The target is the Roadblock/LAMTOR2 domain-containing protein from Gammaproteobacteria, and the binder is a nanobody.

Target sequence: MPANTELRDYADSAFGQHMENYAAIDLICLATSDGFPIVSRSLDRIHFELDTLAAASSTLHSVSNAVSKQILLKPFRVAFIESEKGNVAFVSLQLQQGEFVLTMSADESMNIGQLRVMISRLAEQISNNFH
Starting nanobody, our first working design: QVQLVQSGGGLVQAGGSLRLSCAASVRLSSIFLIGWYRQAPGKQRELVADITNDGNKFYADSGKGRFTISRDNAKNTVYLQMNRLKPEDTAVYYCHAVLSEYGGAEAWGQGTQVTVSS

This is the structural model for those sequences.
Amino acid sequence: MPANTELRDYADSAFGQHMENYAAIDLICLATSDGFPIVSRSLDRIHFELDTLAAASSTLHSVSNAVSKQILLKPFRVAFIESEKGNVAFVSLQLQQGEFVLTMSADESMNIGQLRVMISRLAEQISNNFH
Amino acid sequence: QVQLVQSGGGLVQAGGSLRLSCAASVRLSSIFLIGWYRQAPGKQRELVADITNDGNKFYADSGKGRFTISRDNAKNTVYLQMNRLKPEDTAVYYCHAVLSEYGGAEAWGQGTQVTVSS
Repeated sequence: MPANTELRDYADSAFGQHMENYAAIDLICLATSDGFPIVSRSLDRIHFELDTLAAASSTLHSVSNAVSKQILLKPFRVAFIESEKGNVAFVSLQLQQGEFVLTMSADESMNIGQLRVMISRLAEQISNNFH
Repeated sequence: QVQLVQSGGGLVQAGGSLRLSCAASVRLSSIFLIGWYRQAPGKQRELVADITNDGNKFYADSGKGRFTISRDNAKNTVYLQMNRLKPEDTAVYYCHAVLSEYGGAEAWGQGTQVTVSS
């Protein structure tokens, strides 16, 4: 879709800026909520399969959305995975092009609250240009 | 609860300069990042610039090359120097901080009007 090309190019640039300015961030990925990757940036030391991560993000989005709607009657917004060597955040992102999942991971120098702020800022930046 | 007290701002002609100040009620070493958002009438608020506790600086494209963020740890204060101001910079500017504590609690300042006339 032509609209996803503009989104991809904008997000790629924004991801690069964030990773340049915040050394703790080691991966950022944007995918559709149904599992199609749009763009990602990662440090060389991060080994992952883009299609696998996009599919995992879609599954997490769907399950989290179902839980949030069941309990709170509201759609999913954000989820966190706290691990031994860092943290991962997933944010639901509603754009004019459809629904996406933004994923960000960071090493242990960035705690959950800090990661929440960083991914929220990036999500707002993208949303302000494509909502 | 952390308080952010803003000062500076006001009316200035295009091409002019202003310096915004934001004084924190805690030591800046307790703050992970601090900076400014702005919101113009009828628009969504947007990030302008921030500085992390290790000194890394981020500038949004709208102010890159014209705005400089800095911090004075002795005064627990962060400054945004805005040069070559344009009418498009007219907005209410809000200081924003994220604490270093695990939960990443956020604080917001009261807002400062910046008006840039043609």

Everything I show you is computed: models generate the interfaces, and the effects on binding are predictions scored from those models, not measurements. Residues are numbered sequentially along each chain. Each step edits the working design, which is replaced only when a variant comes out ahead.

Step one combines p.Phe32Gln in CDR1 with p.Gly103Glu in CDR3. The pair is predicted to diminish binding by a large margin, so the working design stays. Binder Phe32 lies against target Gln114 and Met118, while Gly103 only grazes Gly113 and Arg116. The variant has no reliably modelled placement for either new residue. Glutamine lacks the broad aromatic face of phenylalanine, which may be part of the loss, but the two substitutions can't be separated.

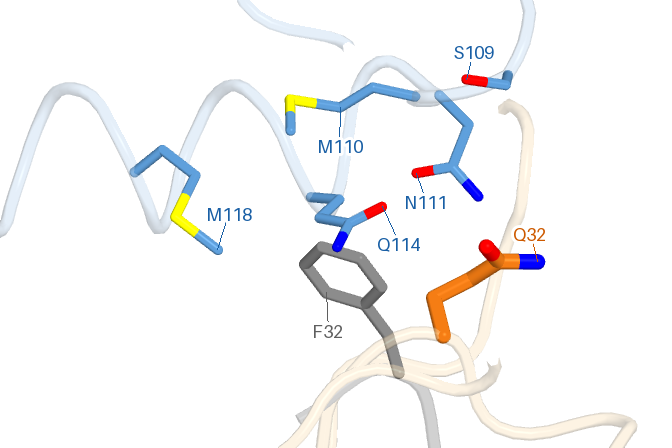
Close-up of p.Phe32Gln, with the old side chain in gray, the new one in orange and target residues, including Gln114 and Met118, in blue. Dashes in these pictures mark polar contacts in a single prediction; some don't hold up in repeat predictions, and the text doesn't count them.

Next come p.Leu33Glu in CDR1 and p.Asp50Tyr in CDR2. The prediction puts this variant level with the working design, which we keep. Originally, binder Asp50 hydrogen-bonds to target Tyr22 and forms a salt bridge with Arg121, and Leu33 makes only slight contact. Now Glu33 takes up both of those polar contacts, while Tyr50 hydrogen-bonds to Asn21 and rests on Tyr22 and Arg121. Moving the negative charge from position 50 to 33 probably helps offset the change. Tyr102 loses its listed contacts here, too.

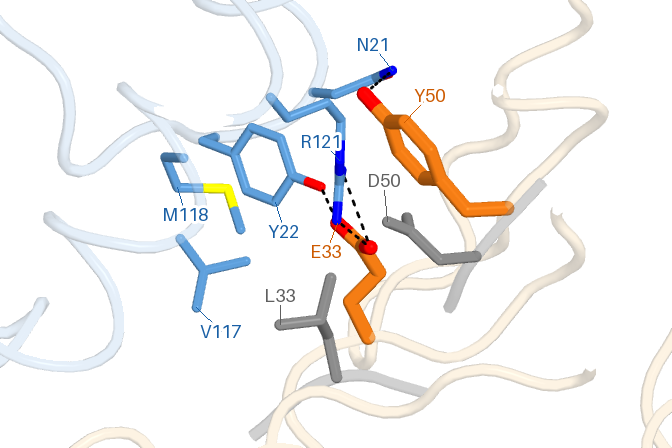
Close-up of p.Leu33Glu and p.Asp50Tyr, with target residues including Asn21, Tyr22 and Arg121.

The third step pairs p.Phe32Ile with p.Tyr102Leu, in CDR3. This variant is expected to be a much weaker binder, and it is set aside. In the working design, Tyr102 hydrogen-bonds to target Glu82, lies against Ile112 and shares a backbone hydrogen bond with Gly113. Neither replacement settles into a trustworthy modelled position. Isoleucine is greasy but not aromatic, so lost ring surface at position 32 is a plausible contributor; the pair leaves the share of each substitution open.

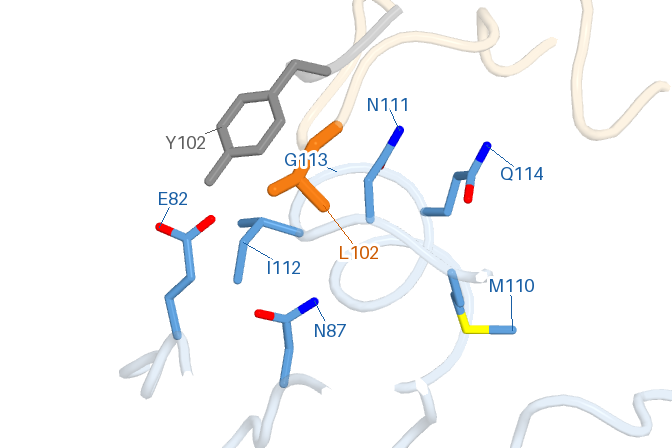
Close-up of p.Tyr102Leu, laid onto the earlier design's pose, with target residues including Glu82, Ile112 and Gly113.

Now p.Lys57Val in CDR2 and p.Glu101Tyr in CDR3. Together they come out behind in the prediction, so nothing is carried forward. Lys57 has only a marginal contact with target Asn21. Glu101 hydrogen-bonds to Asn111 through its own backbone, so changing its side chain doesn't directly remove the bonding group. The variant's placement is uncertain, and the contacts don't explain the drop.

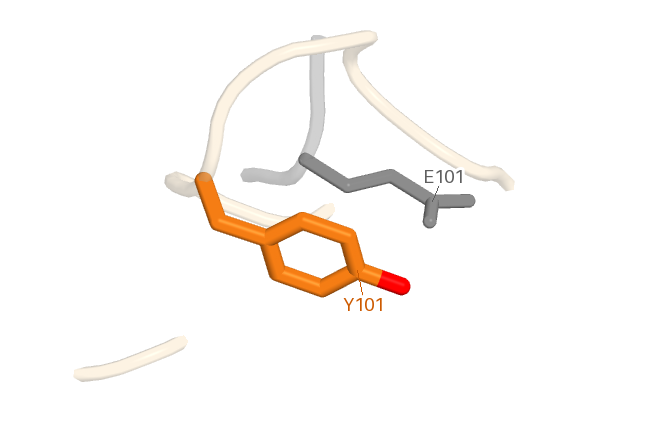
Close-up of p.Glu101Tyr, with no target residue close enough to be drawn.

In step five, p.Asp50Gly meets p.Glu106Val, in CDR3. The combination is predicted to hurt binding badly, and the working design remains. Both original residues are acidic and face arginines: Asp50 pairs with target Arg121, and Glu106 with Arg116, while also touching Val117. Glycine and valine carry no charge, so losing these attractions is a reasonable explanation. The model gives no dependable replacement contacts, and the blame can't be divided.

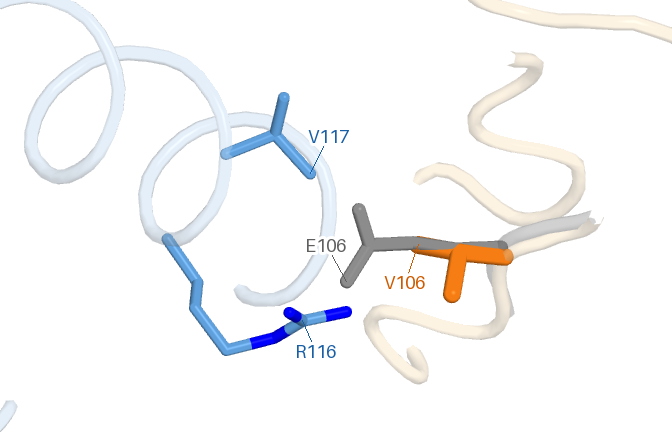
Close-up of p.Glu106Val, laid onto the earlier design's pose, with target Arg116 and Val117.

Staying in CDR3, we try p.Val98Ile with p.Ser100Asn. Binding is expected to weaken, and the variant is dropped. Val98 sits against target Val117, and Ser100 uses its backbone to hydrogen-bond to Asn111. Both new side chains are larger, which might disturb a close fit, but the variant's pose is too uncertain to show it.

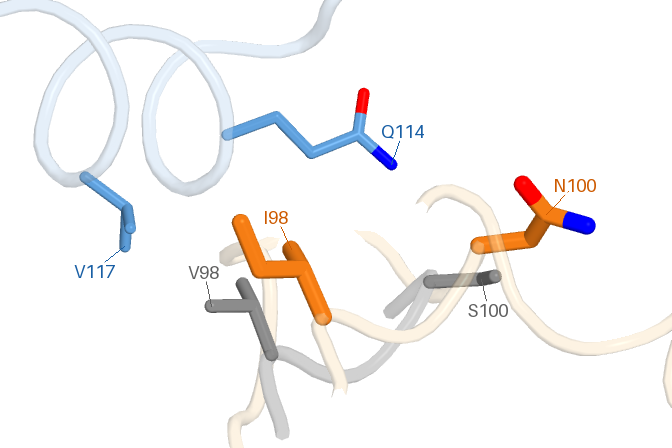
Close-up of p.Val98Ile and p.Ser100Asn, with target Gln114 and Val117.

Step seven brings p.Leu33Tyr and p.Thr52Leu, in CDR1 and CDR2. This one is predicted to boost binding, and it becomes the working design. Tyr33 now rests on target Val117 and Arg121, where Leu33 had little contact. Leu52 keeps Thr52's contact with Tyr22 and adds Met118 and Arg121. The pose shifts: Asn56 gains a hydrogen bond to Arg121, while Arg45 loses its salt bridge with Glu124 and Asp50 its hydrogen bond to Tyr22. The added aromatic and greasy surface probably outweighs those losses, though the two substitutions arrive together.

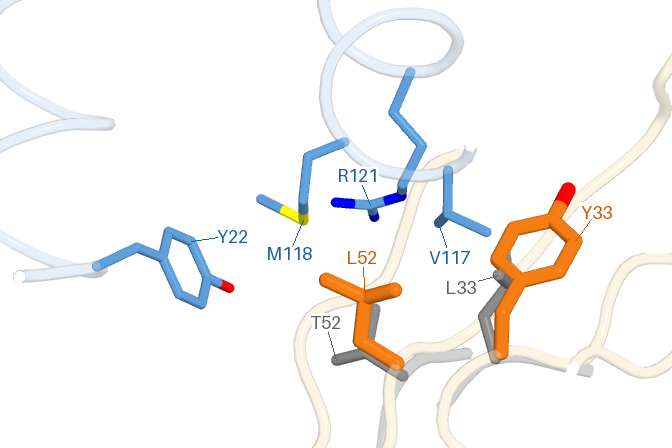
Close-up of p.Leu33Tyr and p.Thr52Leu, the old binder laid onto the new pose, with target Tyr22, Val117, Met118 and Arg121.

From this new base, we test p.Phe32Pro alongside p.Ser100Asp. The prediction places it behind, so both are discarded. Phe32 had been touching target Gln114, Val117 and Met118; Pro32 keeps only Gln114, adding a hydrogen bond from its backbone. Asp100 loses the backbone hydrogen bonds that Ser100 made to Asn111 and Gln114. The pose moves again, and Asn56 loses its bond to Arg121. Proline's smaller, non-aromatic surface may account for some of the loss.

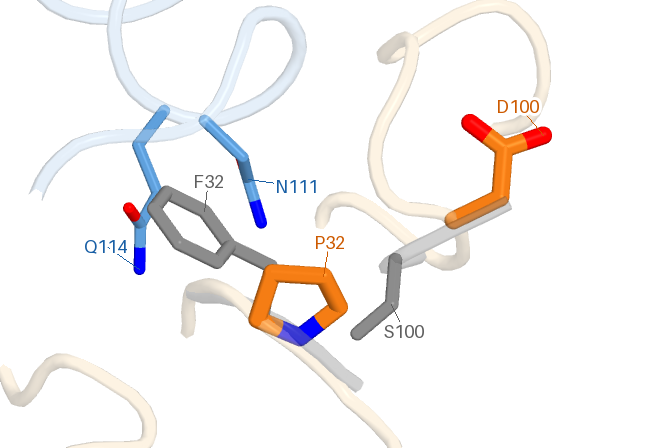
Close-up of p.Phe32Pro and p.Ser100Asp, the old binder laid onto the new pose, with target Asn111 and Gln114.

Two CDR2 substitutions follow, p.Leu52Gln and p.Lys57Trp. They are expected to hurt severely, and the working design stands. Leu52 had been nestled against target Tyr22, Met118 and Arg121, whereas Lys57 barely reached Arg121. Glutamine is polar, which likely suits the greasy Met118 less well than leucine does. Still, the bulky tryptophan changes at the same time, and neither residue is placed with confidence.

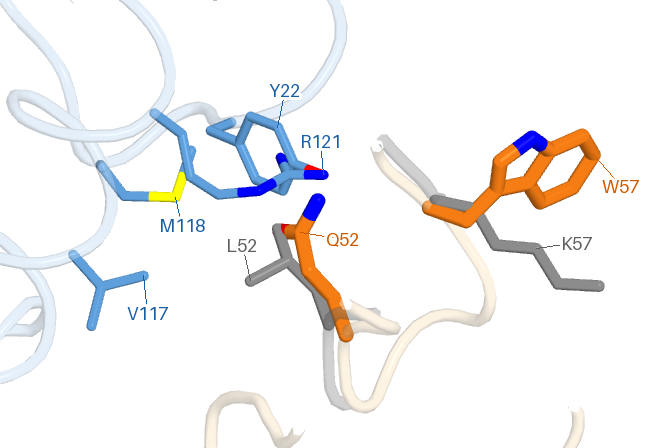
Close-up of p.Leu52Gln and p.Lys57Trp, laid onto the earlier design's pose, with target Tyr22, Val117, Met118 and Arg121.

What about p.Phe32Leu with p.Asn56Tyr? Predicted binding falls sharply, and we go back to the working design. Phe32 loses its aromatic ring, and Asn56 loses the compact amide side chain that hydrogen-bonds to target Arg121. Either change could matter, but the uncertain pose doesn't tell us which one dominates.

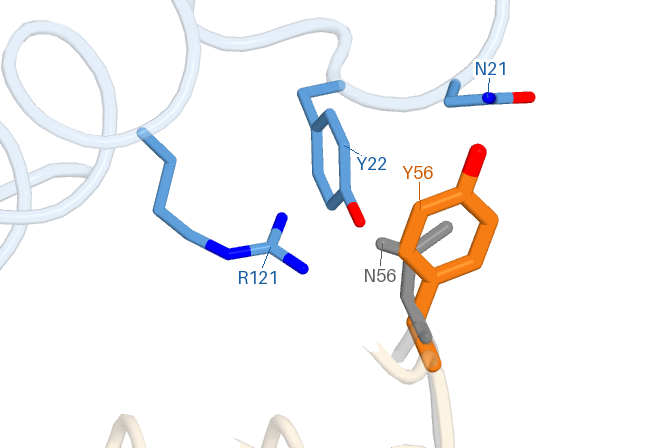
Close-up of p.Asn56Tyr, laid onto the earlier design's pose, with target Asn21, Tyr22 and Arg121.

Step eleven joins p.Tyr33Val to p.Glu101Asp. The variant is predicted to be a weaker binder and goes no further. Val33 has no steady contact with the target, where Tyr33 lay against Val117 and Arg121. Asp101 actually gains a backbone hydrogen bond to Asn111, yet the pair still loses. Valine's smaller, non-aromatic side chain offers a likely reason.

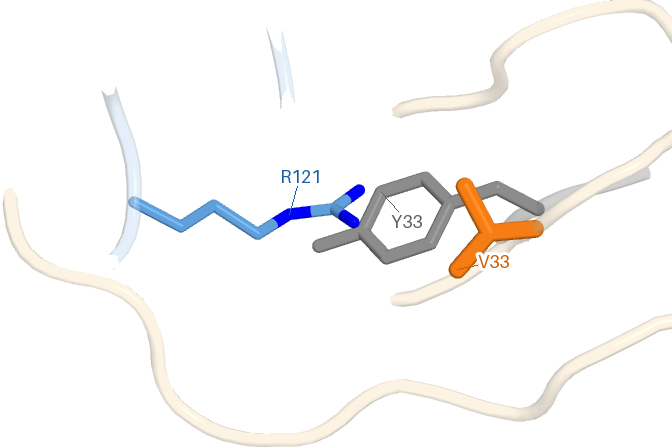
Close-up of p.Tyr33Val, the old binder laid onto the new pose, with target Arg121.

A single substitution comes next: p.Phe58Leu in CDR2. It comes out ahead in the prediction and is carried forward. Phe58 touches target Gln125; Leu58 keeps that contact and also reaches Arg121. The smaller, flexible leucine may simply fit better here, and because it changes alone, the predicted gain belongs to this substitution.

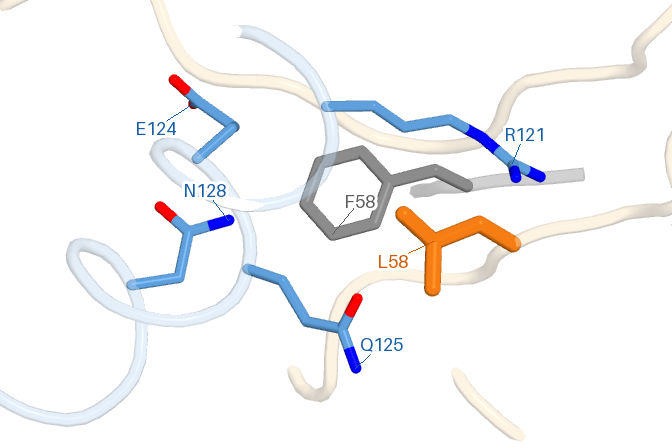
Close-up of p.Phe58Leu, with target Arg121, Glu124, Gln125 and Asn128.

Back in CDR3, p.Ser100Thr is paired with p.Tyr102Asp. This variant is expected to be a stronger binder, so it takes over as the working design. Thr100 hydrogen-bonds through its backbone to both Asn111 and Gln114, where Ser100 reached only Asn111. Asp102 has no steady contact, giving up Tyr102's bond to Glu82 and its packing against Ile112. Those contacts seem dispensable in this setting. Elsewhere, Leu58 gains contact with Glu124 and Asp61 with Asn128, but the pair doesn't reveal which substitution helps.

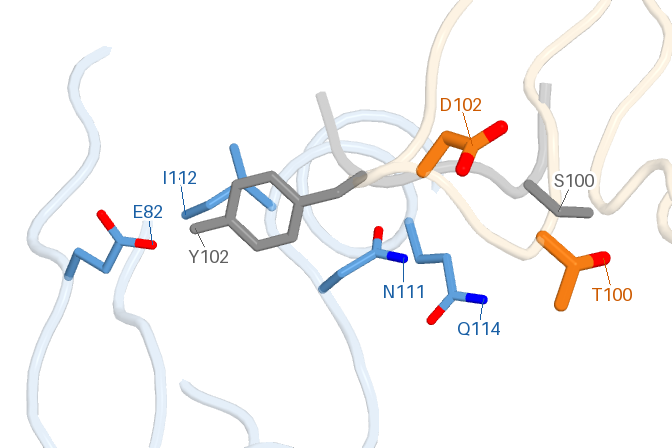
Close-up of p.Ser100Thr and p.Tyr102Asp, with target Glu82, Asn111, Ile112 and Gln114.

Then p.Asn56Leu, on its own. The model forecasts much weaker binding, and the working design is retained. Leu56 only brushes target Asn21 and Arg121, and the hydrogen bond to Arg121 is gone. Leucine has no polar group in its side chain to replace it, a likely cause of the drop. A backbone hydrogen bond between Gly103 and target Gly113 disappears as well.

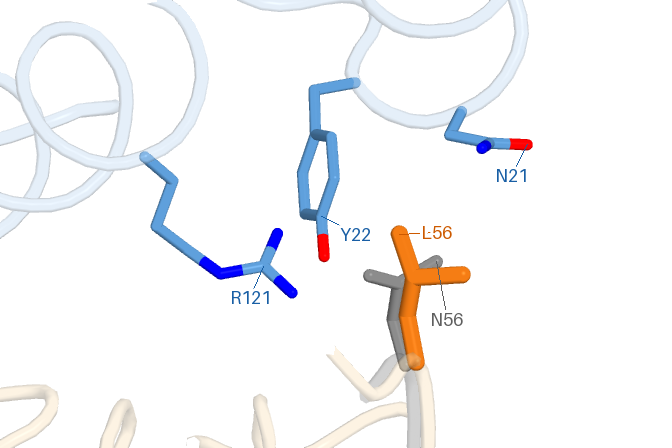
Close-up of p.Asn56Leu, with target Asn21, Tyr22 and Arg121.

The last step combines p.Leu52Ile and p.Tyr59Ile, both in CDR2. It is predicted to diminish binding greatly, and neither is kept. Ile52 still touches target Tyr22 and Arg121 but loses Met118. Tyr59's slight contact with Asn128 vanishes, as does the Gly103 backbone bond to Gly113. Isoleucine is as greasy as leucine but differently shaped, so fit may matter at position 52, although Tyr59 could share the blame.

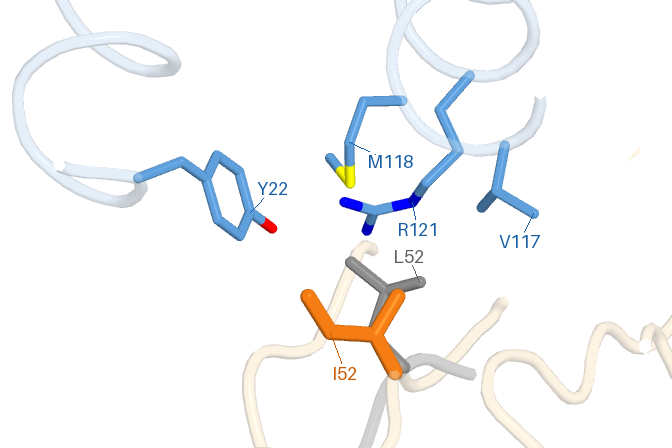
Close-up of p.Leu52Ile, with target Tyr22, Val117, Met118 and Arg121.

The best design is therefore the one from step thirteen, carrying p.Leu33Tyr, p.Thr52Leu, p.Phe58Leu, p.Ser100Thr and p.Tyr102Asp. It is predicted to bind far better than the starting nanobody, with moderate confidence in its modelled interface.

Final nanobody: QVQLVQSGGGLVQAGGSLRLSCAASVRLSSIFYIGWYRQAPGKQRELVADILNDGNKLYADSGKGRFTISRDNAKNTVYLQMNRLKPEDTAVYYCHAVLTEDGGAEAWGQGTQVTVSS

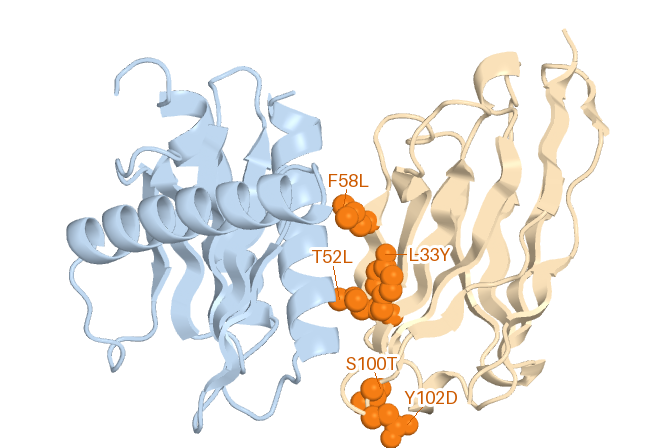
The whole final complex, with the target in pale blue, the binder in pale orange and the side chains that differ from the start as orange spheres.

So what does this target want from a binder? The predictions favor a greasy and aromatic patch over target Val117, Met118 and Arg121, bordered by well-placed polar contacts. Keep Phe32: glutamine, isoleucine, proline and leucine all appear in losing pairs. At position 33, tyrosine looks favorable and valine doubtful. Leucine suits position 52, while glutamine and isoleucine each appear in a sharply weaker pair. Leucine at 58 has the cleanest support, since it was tested alone.

For polar contacts, keep Asn56; its replacement by leucine alone is strongly unfavorable. An acidic residue facing Arg121 also looks useful. Asp50 supplies it in the final model, though Glu33 can apparently stand in. In CDR3, threonine at 100 works alongside Asp102, and Tyr102 is not essential there. Avoid trading away the aromatic ring at 32 or the amide at 56, and treat lessons from paired substitutions as provisional until each change is tested alone.